Student: The target is a Sel1 repeat family protein from Gammaproteobacteria.

Target sequence: MISFRTILTSCFLLFSFALQADFEEGEEANRKGDRATAFKEFQAASQAGDTRAYSKLGSMYLYGLGTETNYPMAYVWFALGMQAGDRYAERFRDTAAAAMPLEQIRHAEELLSEYQAKLGLPEPASK

Starting minibinder: MTPKEKLRRLIRILVAMYKEELRQAPTGPKSAAQVIAEFEGDLDYLSSMLSPEDIAFARRELAKP

Co-folded model of the target and the binder:
Amino acid sequence: MISFRTILTSCFLLFSFALQADFEEGEEANRKGDRATAFKEFQAASQAGDTRAYSKLGSMYLYGLGTETNYPMAYVWFALGMQAGDRYAERFRDTAAAAMPLEQIRHAEELLSEYQAKLGLPEPASK
Amino acid sequence: MTPKEKLRRLIRILVAMYKEELRQAPTGPKSAAQVIAEFEGDLDYLSSMLSPEDIAFARRELAKP
Repeated sequence: MISFRTILTSCFLLFSFALQADFEEGEEANRKGDRATAFKEFQAASQAGDTRAYSKLGSMYLYGLGTETNYPMAYVWFALGMQAGDRYAERFRDTAAAAMPLEQIRHAEELLSEYQAKLGLPEPASK
Repeated sequence: MTPKEKLRRLIRILVAMYKEELRQAPTGPKSAAQVIAEFEGDLDYLSSMLSPEDIAFARRELAKP
């Protein structure tokens, strides 16, 4: 009879492998130029909490890779990348902001707050 | 705009930010060499996502007066 502890350990290992596989599949698809697959894999990785995917999604929304260009979503994902410690994300977030009128930037900030709540992240220091 | 035109516009926006930092470098917190190193770091980061032609375009745009 397989123990409960063995079942739990196996499930955790399979989950950890699946998390790594999503990001790595996104990177491989990107190297092949398969932008649609890359976008889907990075979405899956981000939903699973792989913070490496955040700036990848930001770039894909910013440059219209595997998805339609969406500057508010690019802004959101680069800002989440900044919060996760991606030091390259700030300039690309600012590039997205420069492409939007002020009202869209305000909308993007509202979306950012919603995504931070969904991901269980603390909000940055308030202004 | 077409997807390619949107991409090139965004590259111009990124380059313009670096050009302003280069213009400010004599009195700013960063040397010109530091600004260029950061620009090249951004291009290396983007190299997995943008074509070599678009990366070369960014370098040409930065080199313009």

All structures and outcomes here come from computational prediction, not measurement.

Consider M17Q in the binder's first helix. Does it raise, lower or preserve predicted binding?

Tutor: It is predicted to preserve it. M17 lies against the target's R91 and D94. Glutamine still meets R91 and adds a hydrogen bond to target T95, while binder L10 loses touch with T95. These changes may offset each other, and the starting design stays.

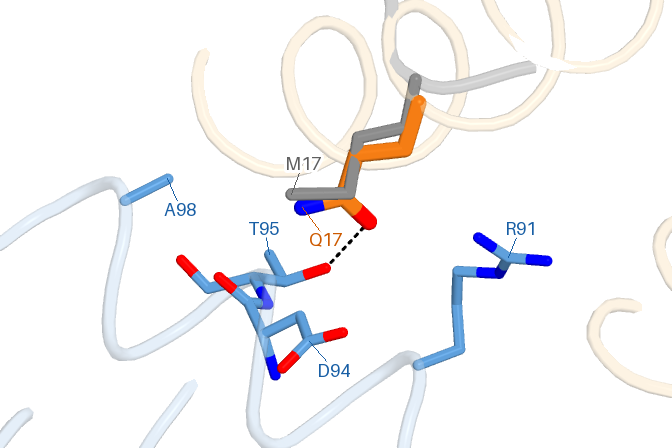
M17Q near target R91, D94 and T95, with the old side chain gray, the new one orange and target residues blue. Only one of the repeated predictions is pictured each time, with dashes for its possible hydrogen bonds; the text counts only contacts that most of the models share.

Student: Explain what L10F with D42W does to binding.

Tutor: The pair greatly impairs predicted binding. L10 nestles among the target's L62, Y63, Y71 and T95, and D42, in the second helix, meets target F92. Larger rings may crowd these sites, but the variant has no reliable placement to show it.

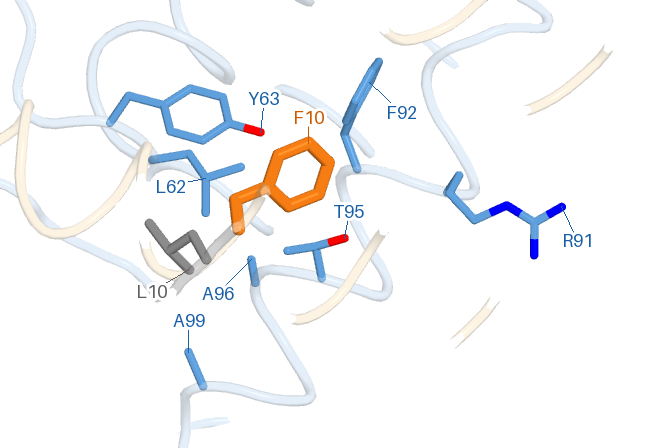
L10F, laid onto the earlier design's pose, near target L62, Y63 and T95.

Student: Does the binder do better with L46M and M49Q?

Tutor: No, it is predicted to bind worse. In the second helix, L46 rests on the target's Y63 and F92, and M49 on its S59 and L65. A more flexible chain and a polar amide may suit this largely nonpolar patch poorly, though the new arrangement is uncertain.

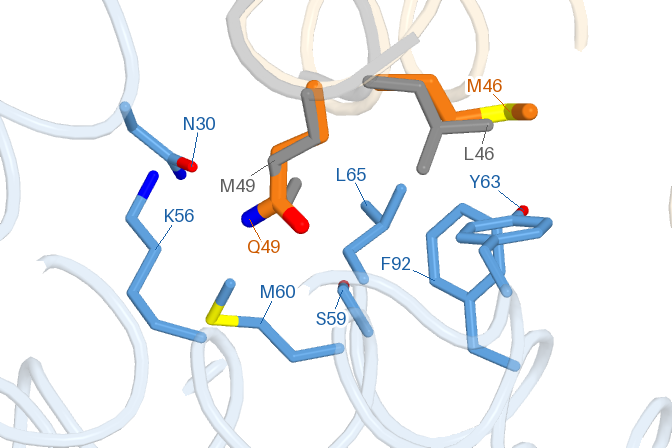
L46M and M49Q near target S59, Y63, L65 and F92.

Student: Is L10F with E38R expected to bind less well than the best design so far?

Tutor: Yes, weaker binding is predicted. Binder E38 forms a salt bridge with target R91, so arginine could turn attraction into repulsion. The variant's position is unclear, however, and L10F may also contribute.

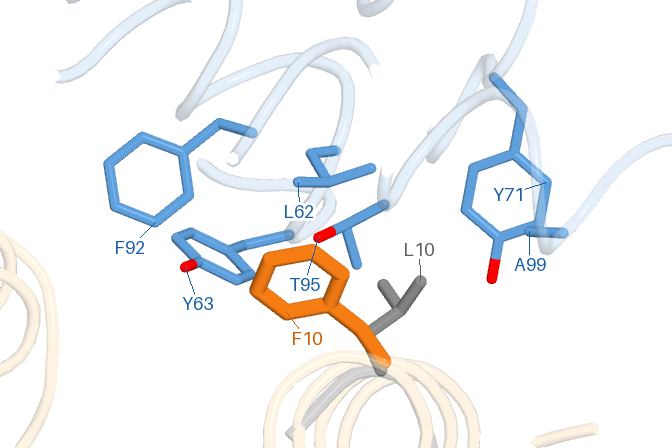
L10F near target L62, Y63, Y71 and T95.

Student: Is M17Q with S48D predicted to bind more tightly than the best design so far?

Tutor: Yes, it is, and both substitutions carry forward. S48, in the second helix, only grazes the target's R35 and K56. Aspartate gains a salt bridge to K56 and a backbone hydrogen bond to R35, despite the like charge of target E27 nearby. Q17 keeps contact with target R91. Since M17Q alone changes little, D48 probably supplies the gain.

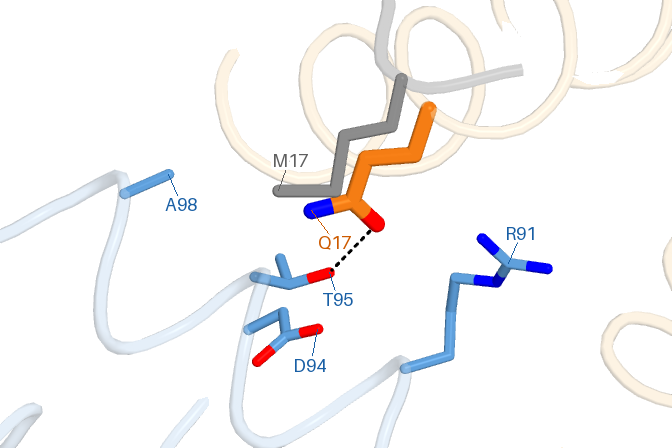
M17Q near target R91, D94 and T95.

Student: Consider D48Q. Which way does binding move?

Tutor: Down, in the prediction. Glutamine hydrogen-bonds to target K56, but the salt bridge and the backbone bond to target R35 disappear. Pairing with K56 seems worth more than escaping the repulsion from target E27.

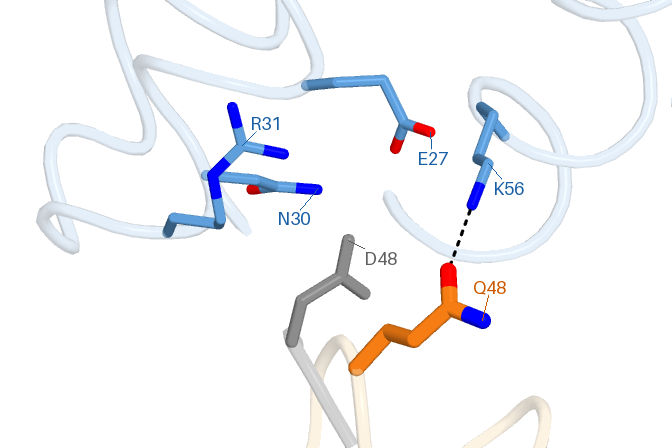
D48Q near target E27, N30 and K56.

Student: Explain the effect of R9A with D48E.

Tutor: They impair modelled binding. R9, in the first helix, brushes the target's A98 and A99, whereas alanine makes no lasting contact. E48 keeps the charge and the bond to target R35 but loses the K56 salt bridge, perhaps because it is too long. Binder L10 and Y45 also lose contact with target T95 and Y88, respectively. Either substitution could be responsible.

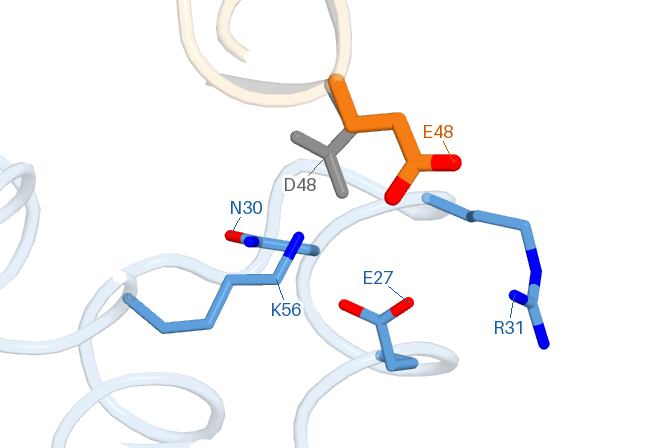
D48E near target E27, N30 and K56.

Student: Is modelled binding better with Q17S and Y18E?

Tutor: No, it is predicted to be far worse. Binder Q17 and Y18 both lean on target R91, and Y18 hydrogen-bonds to it. Shortening one and removing the other's ring may strip away that support, although no dependable complex emerges to confirm it.

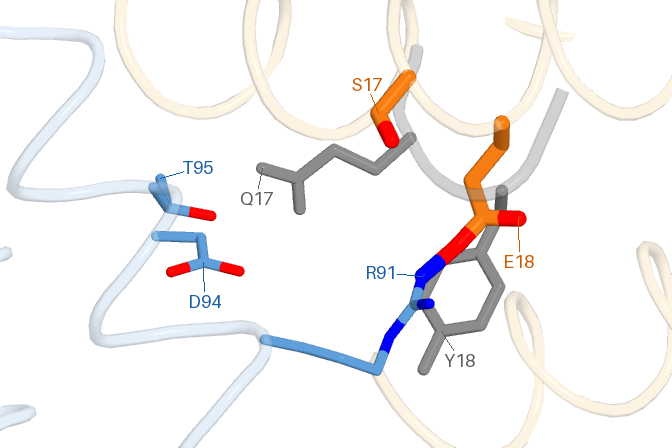
Q17S and Y18E near target R91, D94 and T95.

Student: Would L10F with Y18F be predicted to bind less well?

Tutor: Yes, weaker binding is expected. F10 retains the target's L62 and T95 but loses Y63 and Y71. F18 still touches target R91 but has no hydroxyl to bond with it, and binder Q17 slips off R91. New contacts, from binder K6 to target T69 and Y71 and from binder D42 to R91, apparently fail to compensate.

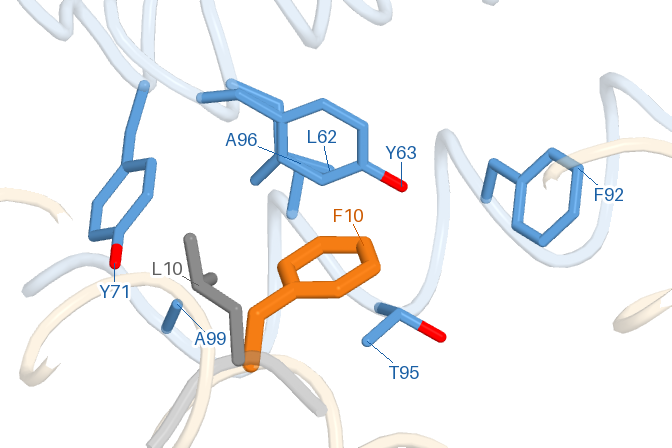
L10F near target L62, Y63, Y71 and T95.

Student: Is E21L with D48S computed to bind the target more tightly?

Tutor: No, predicted binding is weaker. E21, in the first helix, has a salt bridge to target R91, and D48 has one to target K56. Leucine and serine only skim these partners, and binder I13 loses target A99. The missing charge pairs are a plausible cause, though their shares cannot be separated.

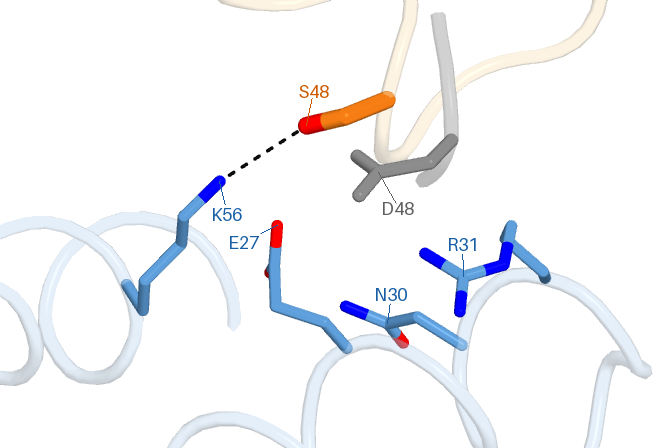
D48S near target E27, N30 and K56.

Student: Consider K6L with Y18F. What happens to binding?

Tutor: Predicted binding falls sharply. K6, early in the first helix, only just reaches target Y71, and F18 cannot make tyrosine's hydrogen bond to target R91. With the variant's placement unresolved, these modest contacts do not explain so large a drop.

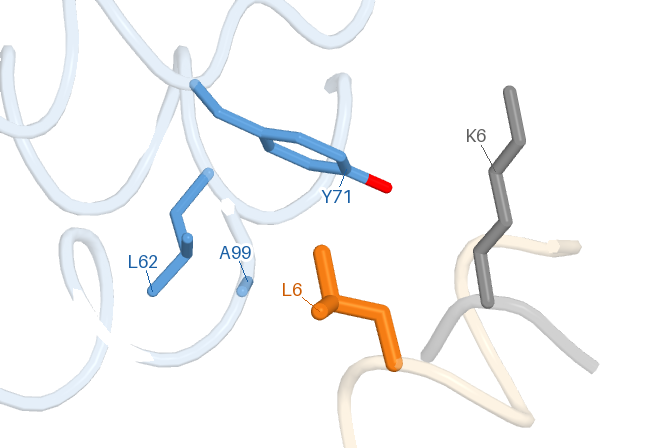
K6L near target L62, Y71 and A99.

Student: Explain what Q17E with D48N does.

Tutor: It severely impairs computed binding. Asparagine lacks the charge that pairs D48 with target K56, while E17 could gain from target R91 but be repelled by target D94. This is chemical inference, as the variant finds no trustworthy fit.

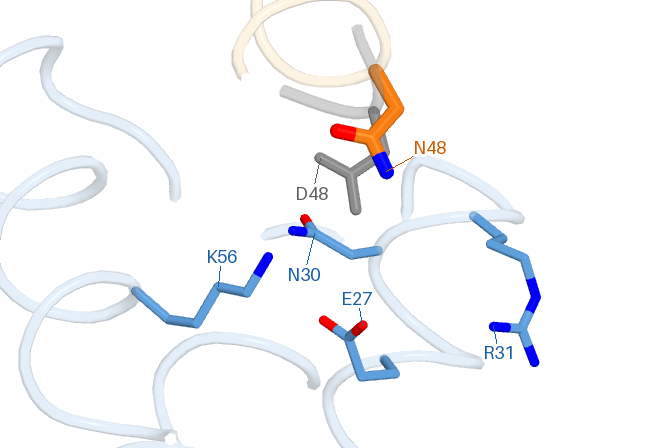
D48N near target E27, N30 and K56.

Student: Does the binder do better with L14I and D42E?

Tutor: No, far worse by prediction. L14, in the first helix, lies against the target's R91 and F92, and D42 also meets F92. Altered branching or extra length might spoil a snug fit, but the new geometry is too uncertain to say.

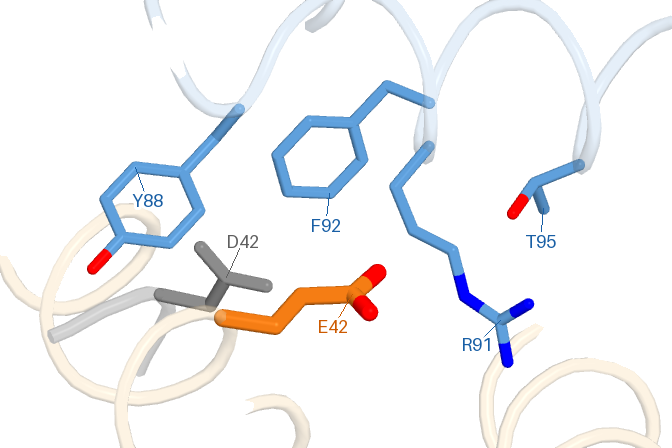
D42E near target Y88, R91 and F92.

Student: Would weaker binding be expected from V35I with G41A?

Tutor: No, better binding is predicted, and both are kept. In the second helix, neither V35 nor I35 holds a target contact. G41 lightly touches target Y88, and alanine brushes target R87 as well, while binder Y18 loses its hydrogen bond to target R91. The contacts hardly explain the gain. Alanine may steady the helix, or isoleucine may improve the binder's own packing.

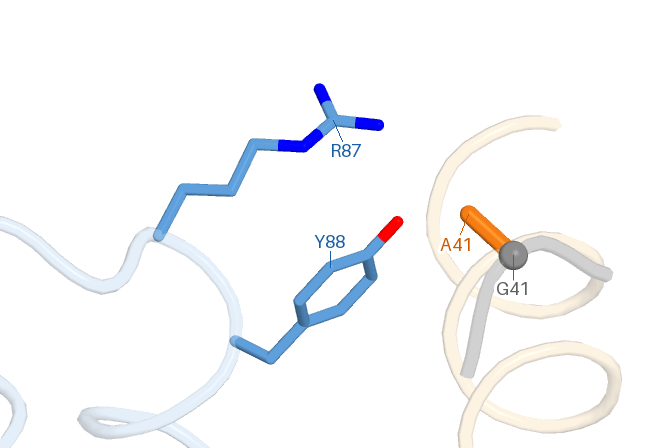
G41A near target R87 and Y88.

Student: Is E21R with Y45L expected to bind more tightly than the best design so far?

Tutor: No, predicted binding is much weaker. E21R replaces the acidic partner of target R91 with a like charge. Y45L removes a second-helix ring that spans the target's K56, Y88 and F92. Either could hurt, and the variant cannot be placed with confidence.

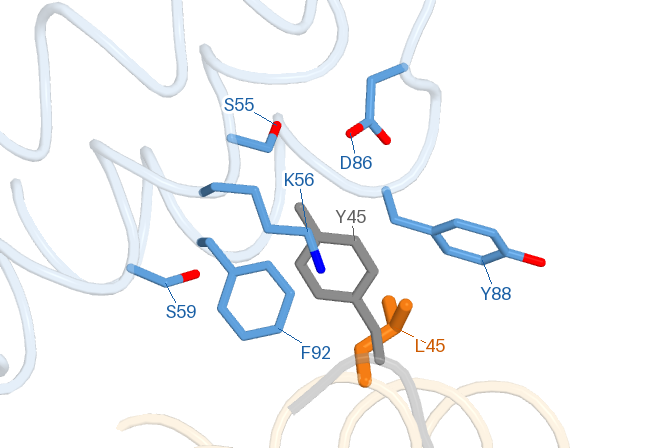
Y45L near target K56, Y88 and F92.

Student: Consider D48T. Does it raise, lower or preserve modelled binding?

Tutor: It lowers predicted binding. Threonine makes only faint contact with the target's R35 and K56. Elsewhere, binder Y18 regains its bond to target R91, A41 settles against target Y88, and Y45 trades Y88 for a hydrogen bond to the backbone of target S55. These shifts seem not to replace the lost salt bridge.

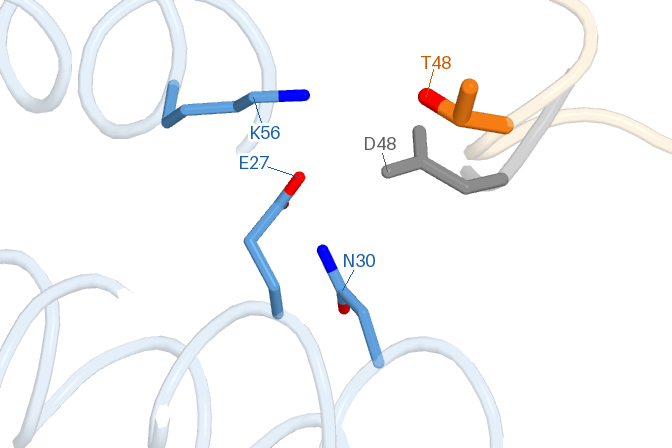
D48T near target E27, N30 and K56.

Student: Explain what L10P does to binding.

Tutor: It greatly enhances predicted binding and is kept. Proline holds on to the target's L62 and Y63 but gives up Y71 and T95. Binder R9 now hydrogen-bonds to target Y71, and Y45 to target D86. The backbone bond of D48 moves from target R35 to N30, while binder Q17 leaves target R91 and Y45 leaves target K56. Proline usually disrupts helices, but here its compact ring or a slight bend may let the binder sit better.

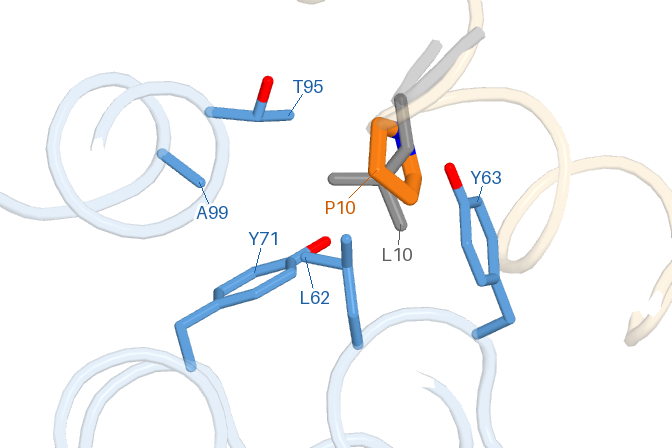
L10P near target L62, Y63, Y71 and T95.

Student: Which design is best overall?

Tutor: The one carrying L10P, M17Q, V35I, G41A and S48D. It is predicted to bind far better than the start, with a confidently modelled interface.

Final sequence: MTPKEKLRRPIRILVAQYKEELRQAPTGPKSAAQIIAEFEADLDYLSDMLSPEDIAFARRELAKP

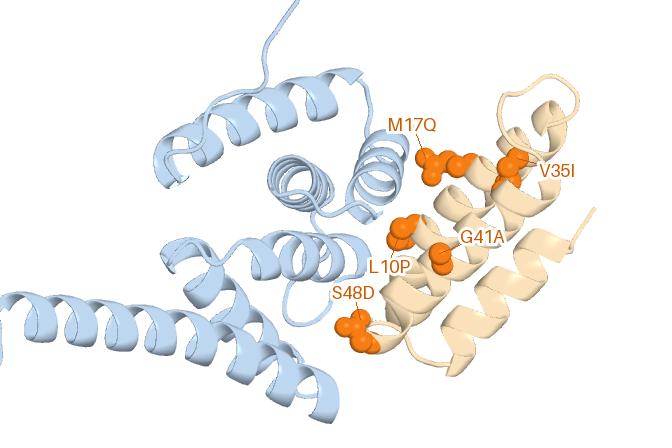
The whole final complex, with the target pale blue, the binder pale orange and side chains that differ from the start as orange spheres.

Student: What does this target want from a binder?

Tutor: The predictions favor nonpolar contact along the target's L62, Y63 and F92, supplied by binder L7, P10, L14, L46 and L50. Binder I13 covers target T95, A98 and A99, M49 reaches target S59, M60 and L65, and Y45 lays its ring against target Y88 and F92. At position 10, compact proline is preferred to leucine.

Among polar contacts, the clearest preference is aspartate at 48, facing target K56. The favored design also places acidic E21 and aromatic Y18 by target R91, with hydrogen bonds from binder R9 to target Y71, Q17 to target D94 and T95, and Y45 to target D86. I35 and A41 are favored as a pair.

The predictions argue against glutamine or threonine at 48. More tentatively, because these occur only alongside other substitutions, they disfavor glutamate, asparagine or serine there, phenylalanine at 10, replacing Y18 or Y45, enlarging D42, and arginine at 21 or 38, near the target's R91.